# A nanobody against a response regulator receiver domain

The surface we are looking at is a patch of helix ends and adjoining loops, where hydrophobic side chains lie among acidic ones and exposed backbone. It belongs to a response regulator receiver domain-containing protein from Paracoccaceae, and the binder covering it is a nanobody.

Here is the target: MSRLILIVEDEILVGLDLSEALHEAGFRTRLARDMFSALRIALEDTVDLATMDVNLAHDTDGVETAIRLRQAHDVPSVFVSASLDGKTRERAQASGPVGFLDKPVATQQLVGVVTRYLAQADAAGPRA

And here is the starting nanobody: EVQLVESGGGLVQAGGSLRLSCAASGSISNIAISRWYRQAPGKQRELVASIFRGGYAIYVDSVKGRFTISRDNAENTLYLQMNSLKPEDTAVYYCWDRVGGGPPRNYWGQGTQVTVSS

Co-folded model of the target and the binder:
């Protein structure tokens, strides 16, 4: 079963660009433009990881979205932001972030972070 | 290697009931979410019900009031009680567990056939 990546991004062309890159790497993708859609998708489907734009449309807080995804669905997030300051990083810690990437993000960099993180689960297996 | 194994499927008349079980063959701890999915011939697999650690459960509209998801933590077994079955409930039913504590680990069962005849 291929992994499902939830792209939380309010700019449609950016979201489609990320979707294409992740699909080419063998992932399934779903796009959400706000917190409500992100949480609904995570309820309906088996989301393994989210890419999270810190600033979403309609004053939606991407950090809060990531926290809700972790708490309610055990979905980790990779944050993508035009400017990542220390306060934003500190708030995001409650979501257990996978990583932080600056916009404009190189799509291969994002694919690499996602792939490496999820591969840890495939390699680790239960030991105890 | 841990495996999830479904049982309890079969042929049943419309209006009847079935209880599906999903057991792990080995040790799985820290299950955060368990779900039942189903797939009818020629259709995409769809969510039926989810149960979270702590017992909170969510159902899709088409099964609300008829199906009940539950988990026995002592036996590490997931259940789906299906009542008032309809022919449209005919599908292969799959269990799914998500283990928390790091990168997500998902376990799938191999499926059990449920056939509801009129």
């Amino acid at each position: 079963m291929s992994r499902l990546i939830l792209i939380v991004e309010d700019e449609i062309l950016v979201g489609l660009d990320l979707s294409e890159a992740l699909h080419e790497a063998g992932f399934r993708t779903r796009l959400a433009r706000d917190m409500f859609s992100a949480l609904r998708i995570a309820l309906e489907d088996t989301v393994d990881l989210a890419t999270m734009d810190v600033n979403l449309a309609h004053d939606t807080d991407g950090v809060e979205t990531a926290i809700r995804l972790r708490q309610a669905h055990d979905v980790p997030s990779v944050f993508v932001s035009a400017s990542l300051d220390g306060k934003t990083r500190e708030r995001a810690q409650a979501s257990g972030p996978v990583g932080f990437l600056d916009k404009p993000v190189a799509t291969q960099q994002l694919v690499g972070v996602v792939t490496r993180y999820l591969a840890q689960a495939d390699a680790a297996g239960p030991r105890a | 290697e841990v495996q999830l194994v479904e049982s309890g499927g079969g042929l049943v008349q419309a209006g009847g009931s079935l209880r599906l079980s999903c057991a792990a063959s080995g040790s799985i701890s820290n299950i955060a979410i368990s779900r039942w999915y189903r797939q009818a011939p020629g259709k995409q697999r769809e969510l039926v019900a989810s149960i979270f650690r702590g017992g909170y459960a969510i159902y899709v509209d088409s099964v609300k009031g008829r199906f009940t998801i539950s988990r026995d933590n002592a036996e590490n077994t997931l259940y789906l009680q299906m009542n008032s079955l309809k022919p449209e409930d005919t599908a292969v039913y799959y269990c799914w567990d998500r283990v928390g504590g790091g990168p997500p680990r998902n376990y799938w069962g191999q499926g059990t056939q449920v056939t509801v005849s009129s």

Numbering runs sequentially along each chain, with no antibody scheme. Every structure and every effect comes from comparing computed models, and nothing is measured. We compare each mutant with the parent sequence, meaning the best design so far.

## CDR2 and the central arginines

With G54S, predicted binding is essentially unaffected. Neither glycine nor serine at this CDR2 position makes steady contact with the target. The binder's Arg105 and Tyr107 do pick up the target's Pro126, but to no clear benefit, so we keep the parent sequence.

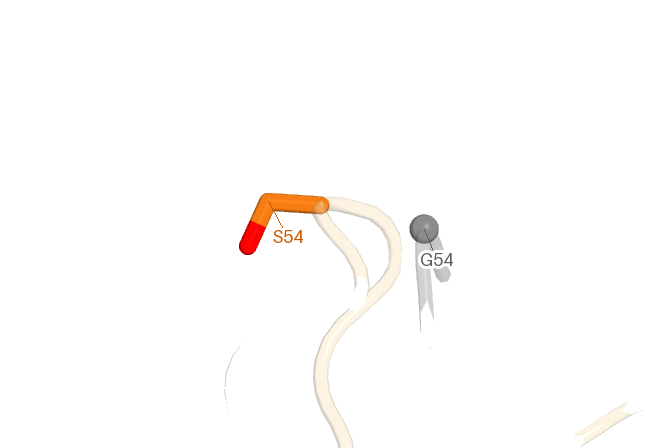
G54S, with no target residue near enough to draw; close-ups show old side chains in gray, new ones in orange and target residues in blue. Here and below, any dashes link polar atoms that lie close in one sampled model; the description keeps to bonds found in a majority of the models.

The R35G/R98K mutant is a large predicted step back, with no reliable docking. In the parent, Arg35 of CDR1 hydrogen-bonds to the target backbone at Ala42 and Asp45. Arg98 of CDR3 does so at Val47 and His73, and forms a salt bridge with the target's Asp48. Glycine removes a side chain, and lysine keeps the charge without arginine's spread of donors. Either loss could be responsible.

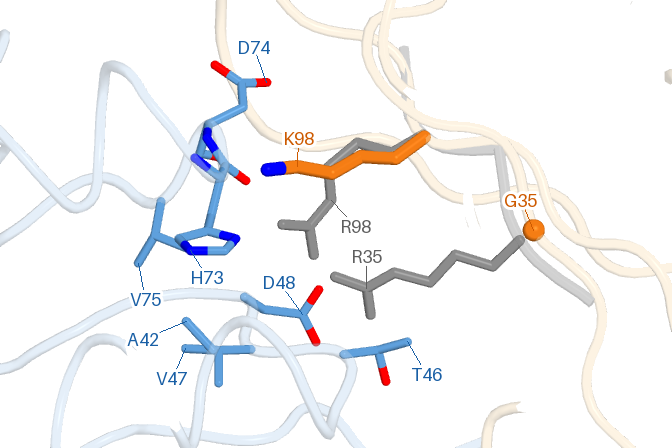
R35G/R98K laid onto the parent's pose, near target Ala42, Val47, Asp48 and His73.

For F52A/N106Y, modelled binding holds steady, and the parent stays. In CDR2, Phe52 rests on the target's Ala72, whereas alanine only grazes Gln71. In CDR3, tyrosine keeps Asn106's hydrogen bond to the target's Asp48 and adds contact with Thr46. The pose shifts, and Arg98 trades its salt bridge from Asp48 to Asp74, so gains and losses may cancel.

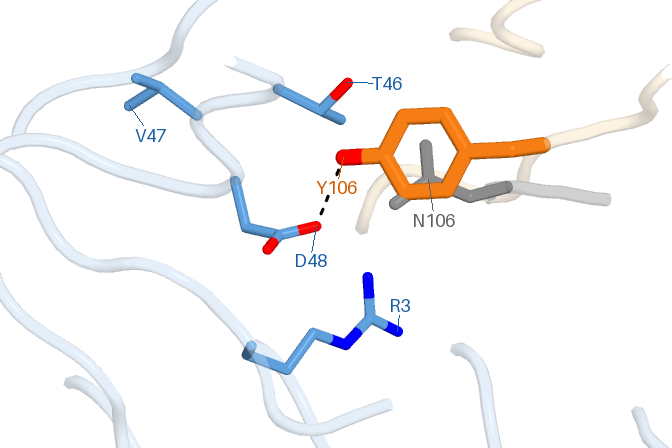
N106Y beside target Arg3, Thr46, Val47 and Asp48.

## Along CDR3

Against the parent sequence, G101Y loses heavily on predicted affinity. Gly101 only brushes the target's Asp74, and the tyrosine mutant has no trustworthy pose. So slight a contact does not explain the loss.

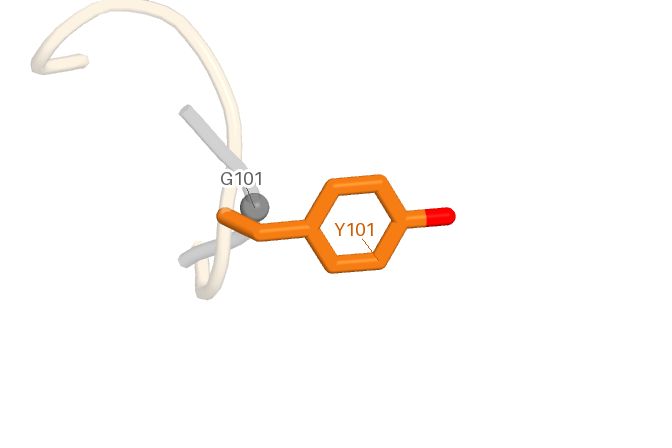
G101Y laid onto the parent's pose, with no target residue near enough to draw.

P103V/N106K likely disfavors complex formation, and strongly. Pro103 lies against the target's Tyr117, Gln120 and Ala121, while Asn106 bonds to Asp48. The mutant cannot be placed with confidence. Valine may loosen the loop, or lysine may fit poorly despite its complementary charge.

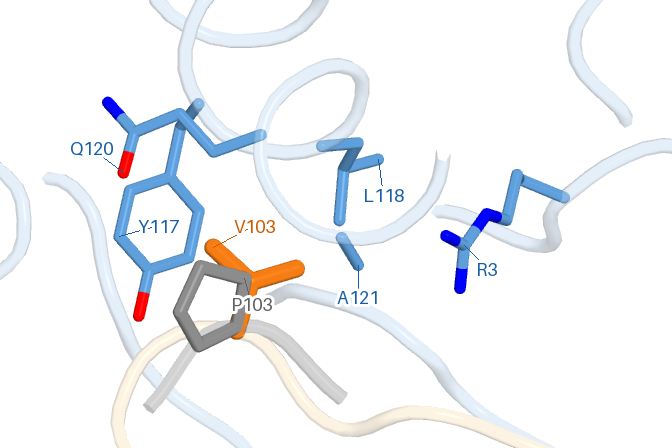
P103V laid onto the parent's pose, near target Tyr117, Leu118, Gln120 and Ala121.

With G102R, predicted binding suffers badly, and no dependable pose remains. Gly102 sits just within reach of the target's Arg70 and Tyr117. A long, positive side chain may be unwelcome there, perhaps because Arg70 is positive too.

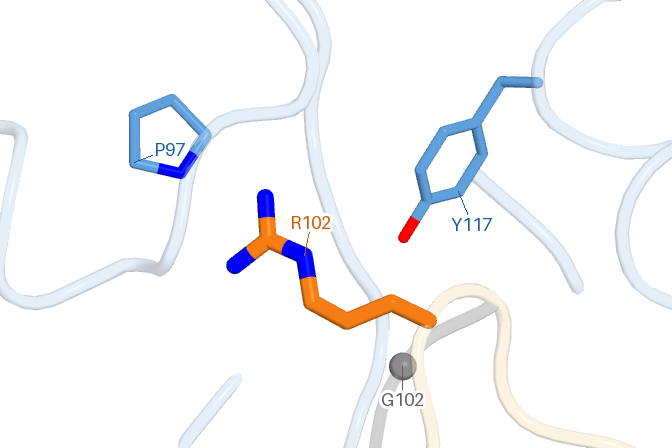
G102R with target Pro97 and Tyr117.

N106L is also a large regression in the model, with no convincing complex. Leucine is close to asparagine in size but cannot hydrogen-bond to the target's Asp48. Since the tolerated tyrosine keeps that bond, we can infer that it matters.

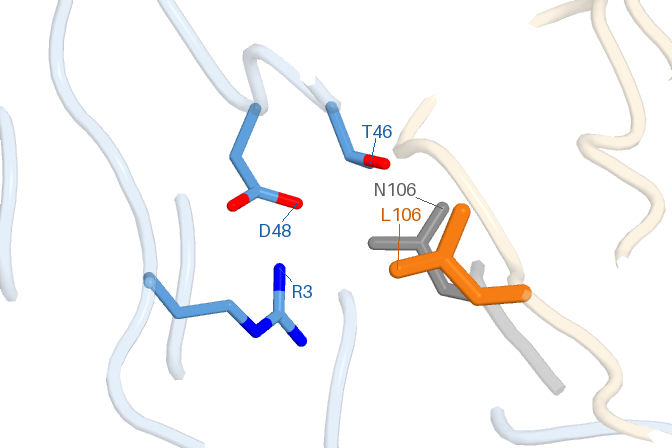
N106L near target Arg3, Thr46 and Asp48.

## Around the target's Ala72 and Tyr117

For F52H, predicted binding is higher. Histidine lies against the target's Ala72, as phenylalanine does, and adds a hydrogen bond to its backbone. A ring with a polar edge seems to suit this helix end. This mutant becomes the parent sequence.

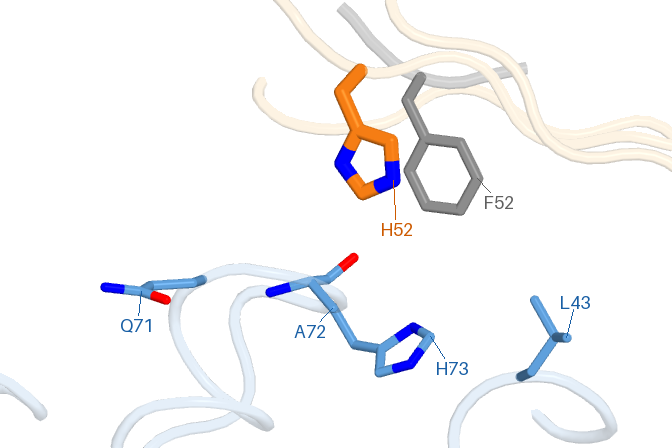
F52H with target Leu43, Gln71, Ala72 and His73.

Against that parent, R98Y/P103V falls far behind on expected affinity and has no reliable pose. Arg98 now bonds to the target backbone at Val47, His73 and Asp74, and pairs with Asp48, a network that tyrosine could hardly reproduce. But Pro103's packing around the target's Tyr117 is also at stake, so we cannot divide the blame.

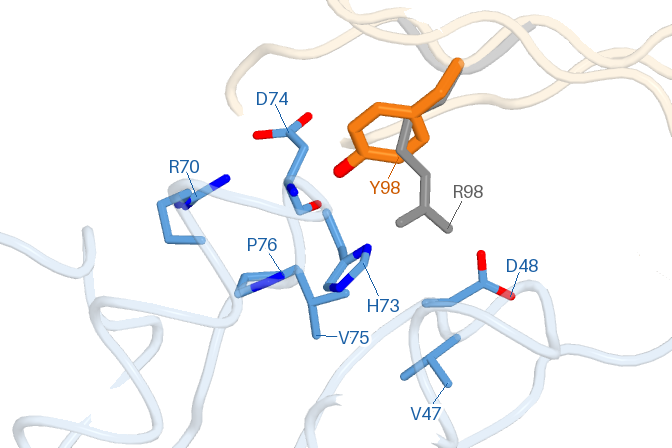
R98Y laid onto the parent's pose, near target Val47, Asp48, His73 and Asp74.

G102D likely favors complex formation. Where glycine scarcely reaches the target's Tyr117, aspartate packs against it and forms a hydrogen bond. Given the result with arginine, a short acceptor seems to be what suits this spot. The gain comes even though Arg98 loses its salt bridge to Asp48 and Pro104 loses its contacts with the target's Arg3 and Asp48. We carry Asp102 forward.

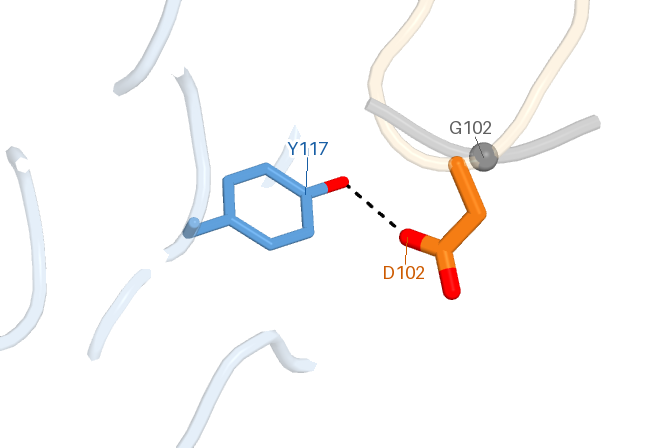
G102D beside target Tyr117.

With I33F/R105L, modelled binding suffers greatly. In CDR1, Ile33 touches the target's His73, and phenylalanine spreads onto Ala72 and Asp74 as well. In CDR3, leucine keeps Arg105's packing on the target's Ala121 but loses the hydrogen bond to its backbone. Meanwhile, Arg35 lets go of the target's Leu43 and Asp45. The wider aromatic contact apparently does not make up for these losses, though either replacement could be at fault.

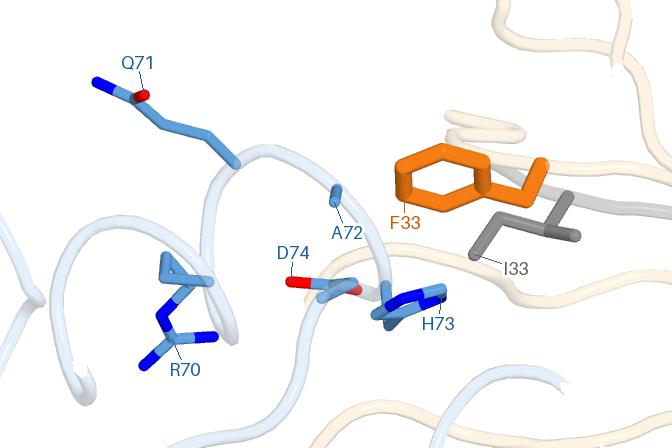
I33F with target Ala72, His73 and Asp74.

H52F/P103G marks a steep predicted drop, with no confident placement. Phenylalanine cannot make His52's hydrogen bond, which in this parent goes to the target backbone at Gln71. Glycine strips away the proline ring that contacts the target's Tyr117, Leu118, Gln120 and Ala121. Earlier designs dock with Phe52, which casts suspicion on P103G without isolating it.

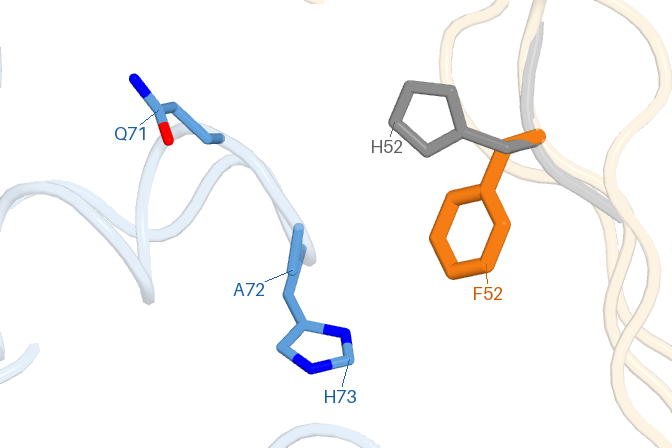
H52F laid onto the parent's pose, near target Gln71, Ala72 and His73.

For D102G/N106E, expected binding is much lower, and the pose is again uncertain. Glycine gives up the bond to the target's Tyr117, while glutamate puts a negative charge where Asn106 bonds to Asp48. Earlier designs manage with Gly102, so repulsion from Asp48 is a plausible contributor.

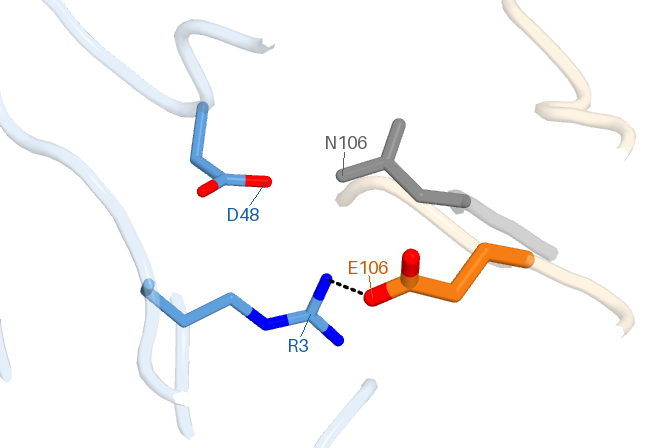
N106E near target Arg3 and Asp48.

## The CDR3 tip and the flanking loops

Against the parent sequence, G100R/G101Y wins on predicted affinity, and we keep both replacements. Arg100, like the glycine before it, only skims the target's Asp74. Gly101 grazes the target's Arg70, whereas Tyr101 packs against Pro126. Arg98 regains its salt bridge to Asp48, and Arg105 loses its packing on Ala121. Remember that G101Y alone fares very badly in the starting design. Here it accompanies Arg100, Asp102 and His52, so its effect appears to depend on context, and neither new residue can take sole credit.

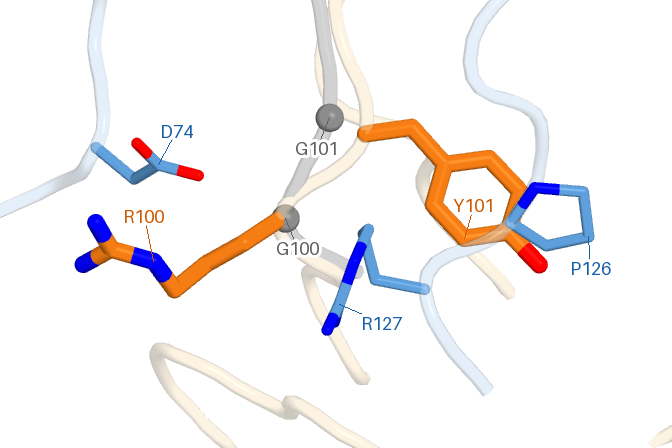
G100R/G101Y with target Asp74, Pro126 and Arg127.

A57L/I58T likely leaves complex formation unaffected, and we do not keep it. In CDR2, position 57 has no lasting target contact as alanine or leucine. Threonine at 58 touches the target's Leu43 just as isoleucine does, which may be all that is needed.

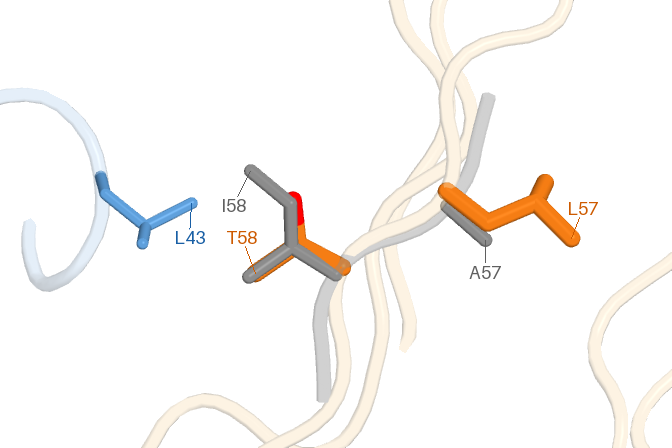
A57L/I58T near target Leu43.

With S29T, predicted binding is about the same, so the parent stands. Neither serine nor threonine at this CDR1 position engages the target steadily, which fits the lack of effect.

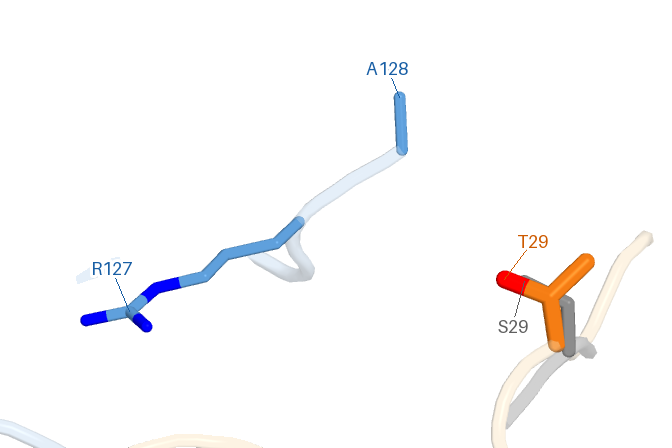
S29T with target Arg127 and Ala128.

## The interface as a whole

The best design carries F52H/G100R/G101Y/G102D. Its interface is modelled with confidence, and its predicted binding is far better than that of the starting nanobody.

Here is its sequence: EVQLVESGGGLVQAGGSLRLSCAASGSISNIAISRWYRQAPGKQRELVASIHRGGYAIYVDSVKGRFTISRDNAENTLYLQMNSLKPEDTAVYYCWDRVRYDPPRNYWGQGTQVTVSS

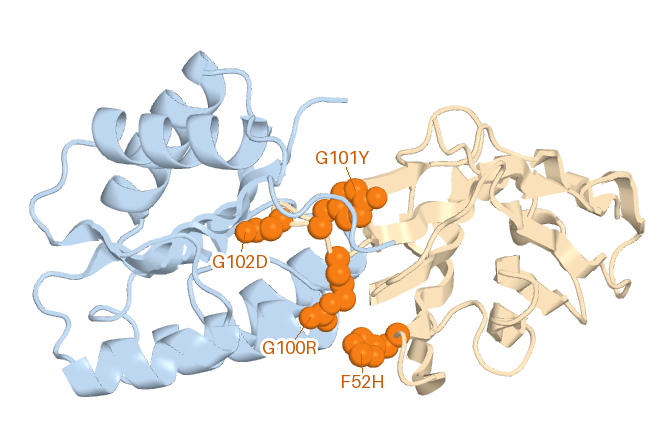
The final complex, with the target pale blue, the binder pale orange and the side chains that differ from the start as orange spheres.

So what does this target want? The predictions favor hydrogen-bond donors aimed at its exposed backbone: the binder's Arg35 toward Ala42, Leu43 and Asp45, Arg98 toward Val47, His73 and Asp74, and His52 toward the helix end at Gln71 and Ala72. The target's Asp48 pairs with Arg98 and appears to prefer a neutral donor, such as asparagine, at binder position 106. Its Tyr117 favors a short acceptor, aspartate, at 102.

Around these bonds, the models favor keeping Pro103 against the target's Tyr117 and Leu118, and Pro104 against Asp74 and Pro76. The binder's Ile33 covers His73, its Leu47 and Ile58 cover Leu43, and its Tyr37, Trp96 and Trp108 cover Thr46. Tyr101 on the target's Pro126 is favored only in the company of Arg100 and the earlier gains.

The predictions argue against arginine at 102 and leucine at 106. They also discourage a charge at 106, replacing Arg35, Arg98 or Pro103, and combining Phe33 with Leu105, although that evidence comes only from paired replacements. The changes tried at binder positions 29, 54, 57 and 58 make little predicted difference.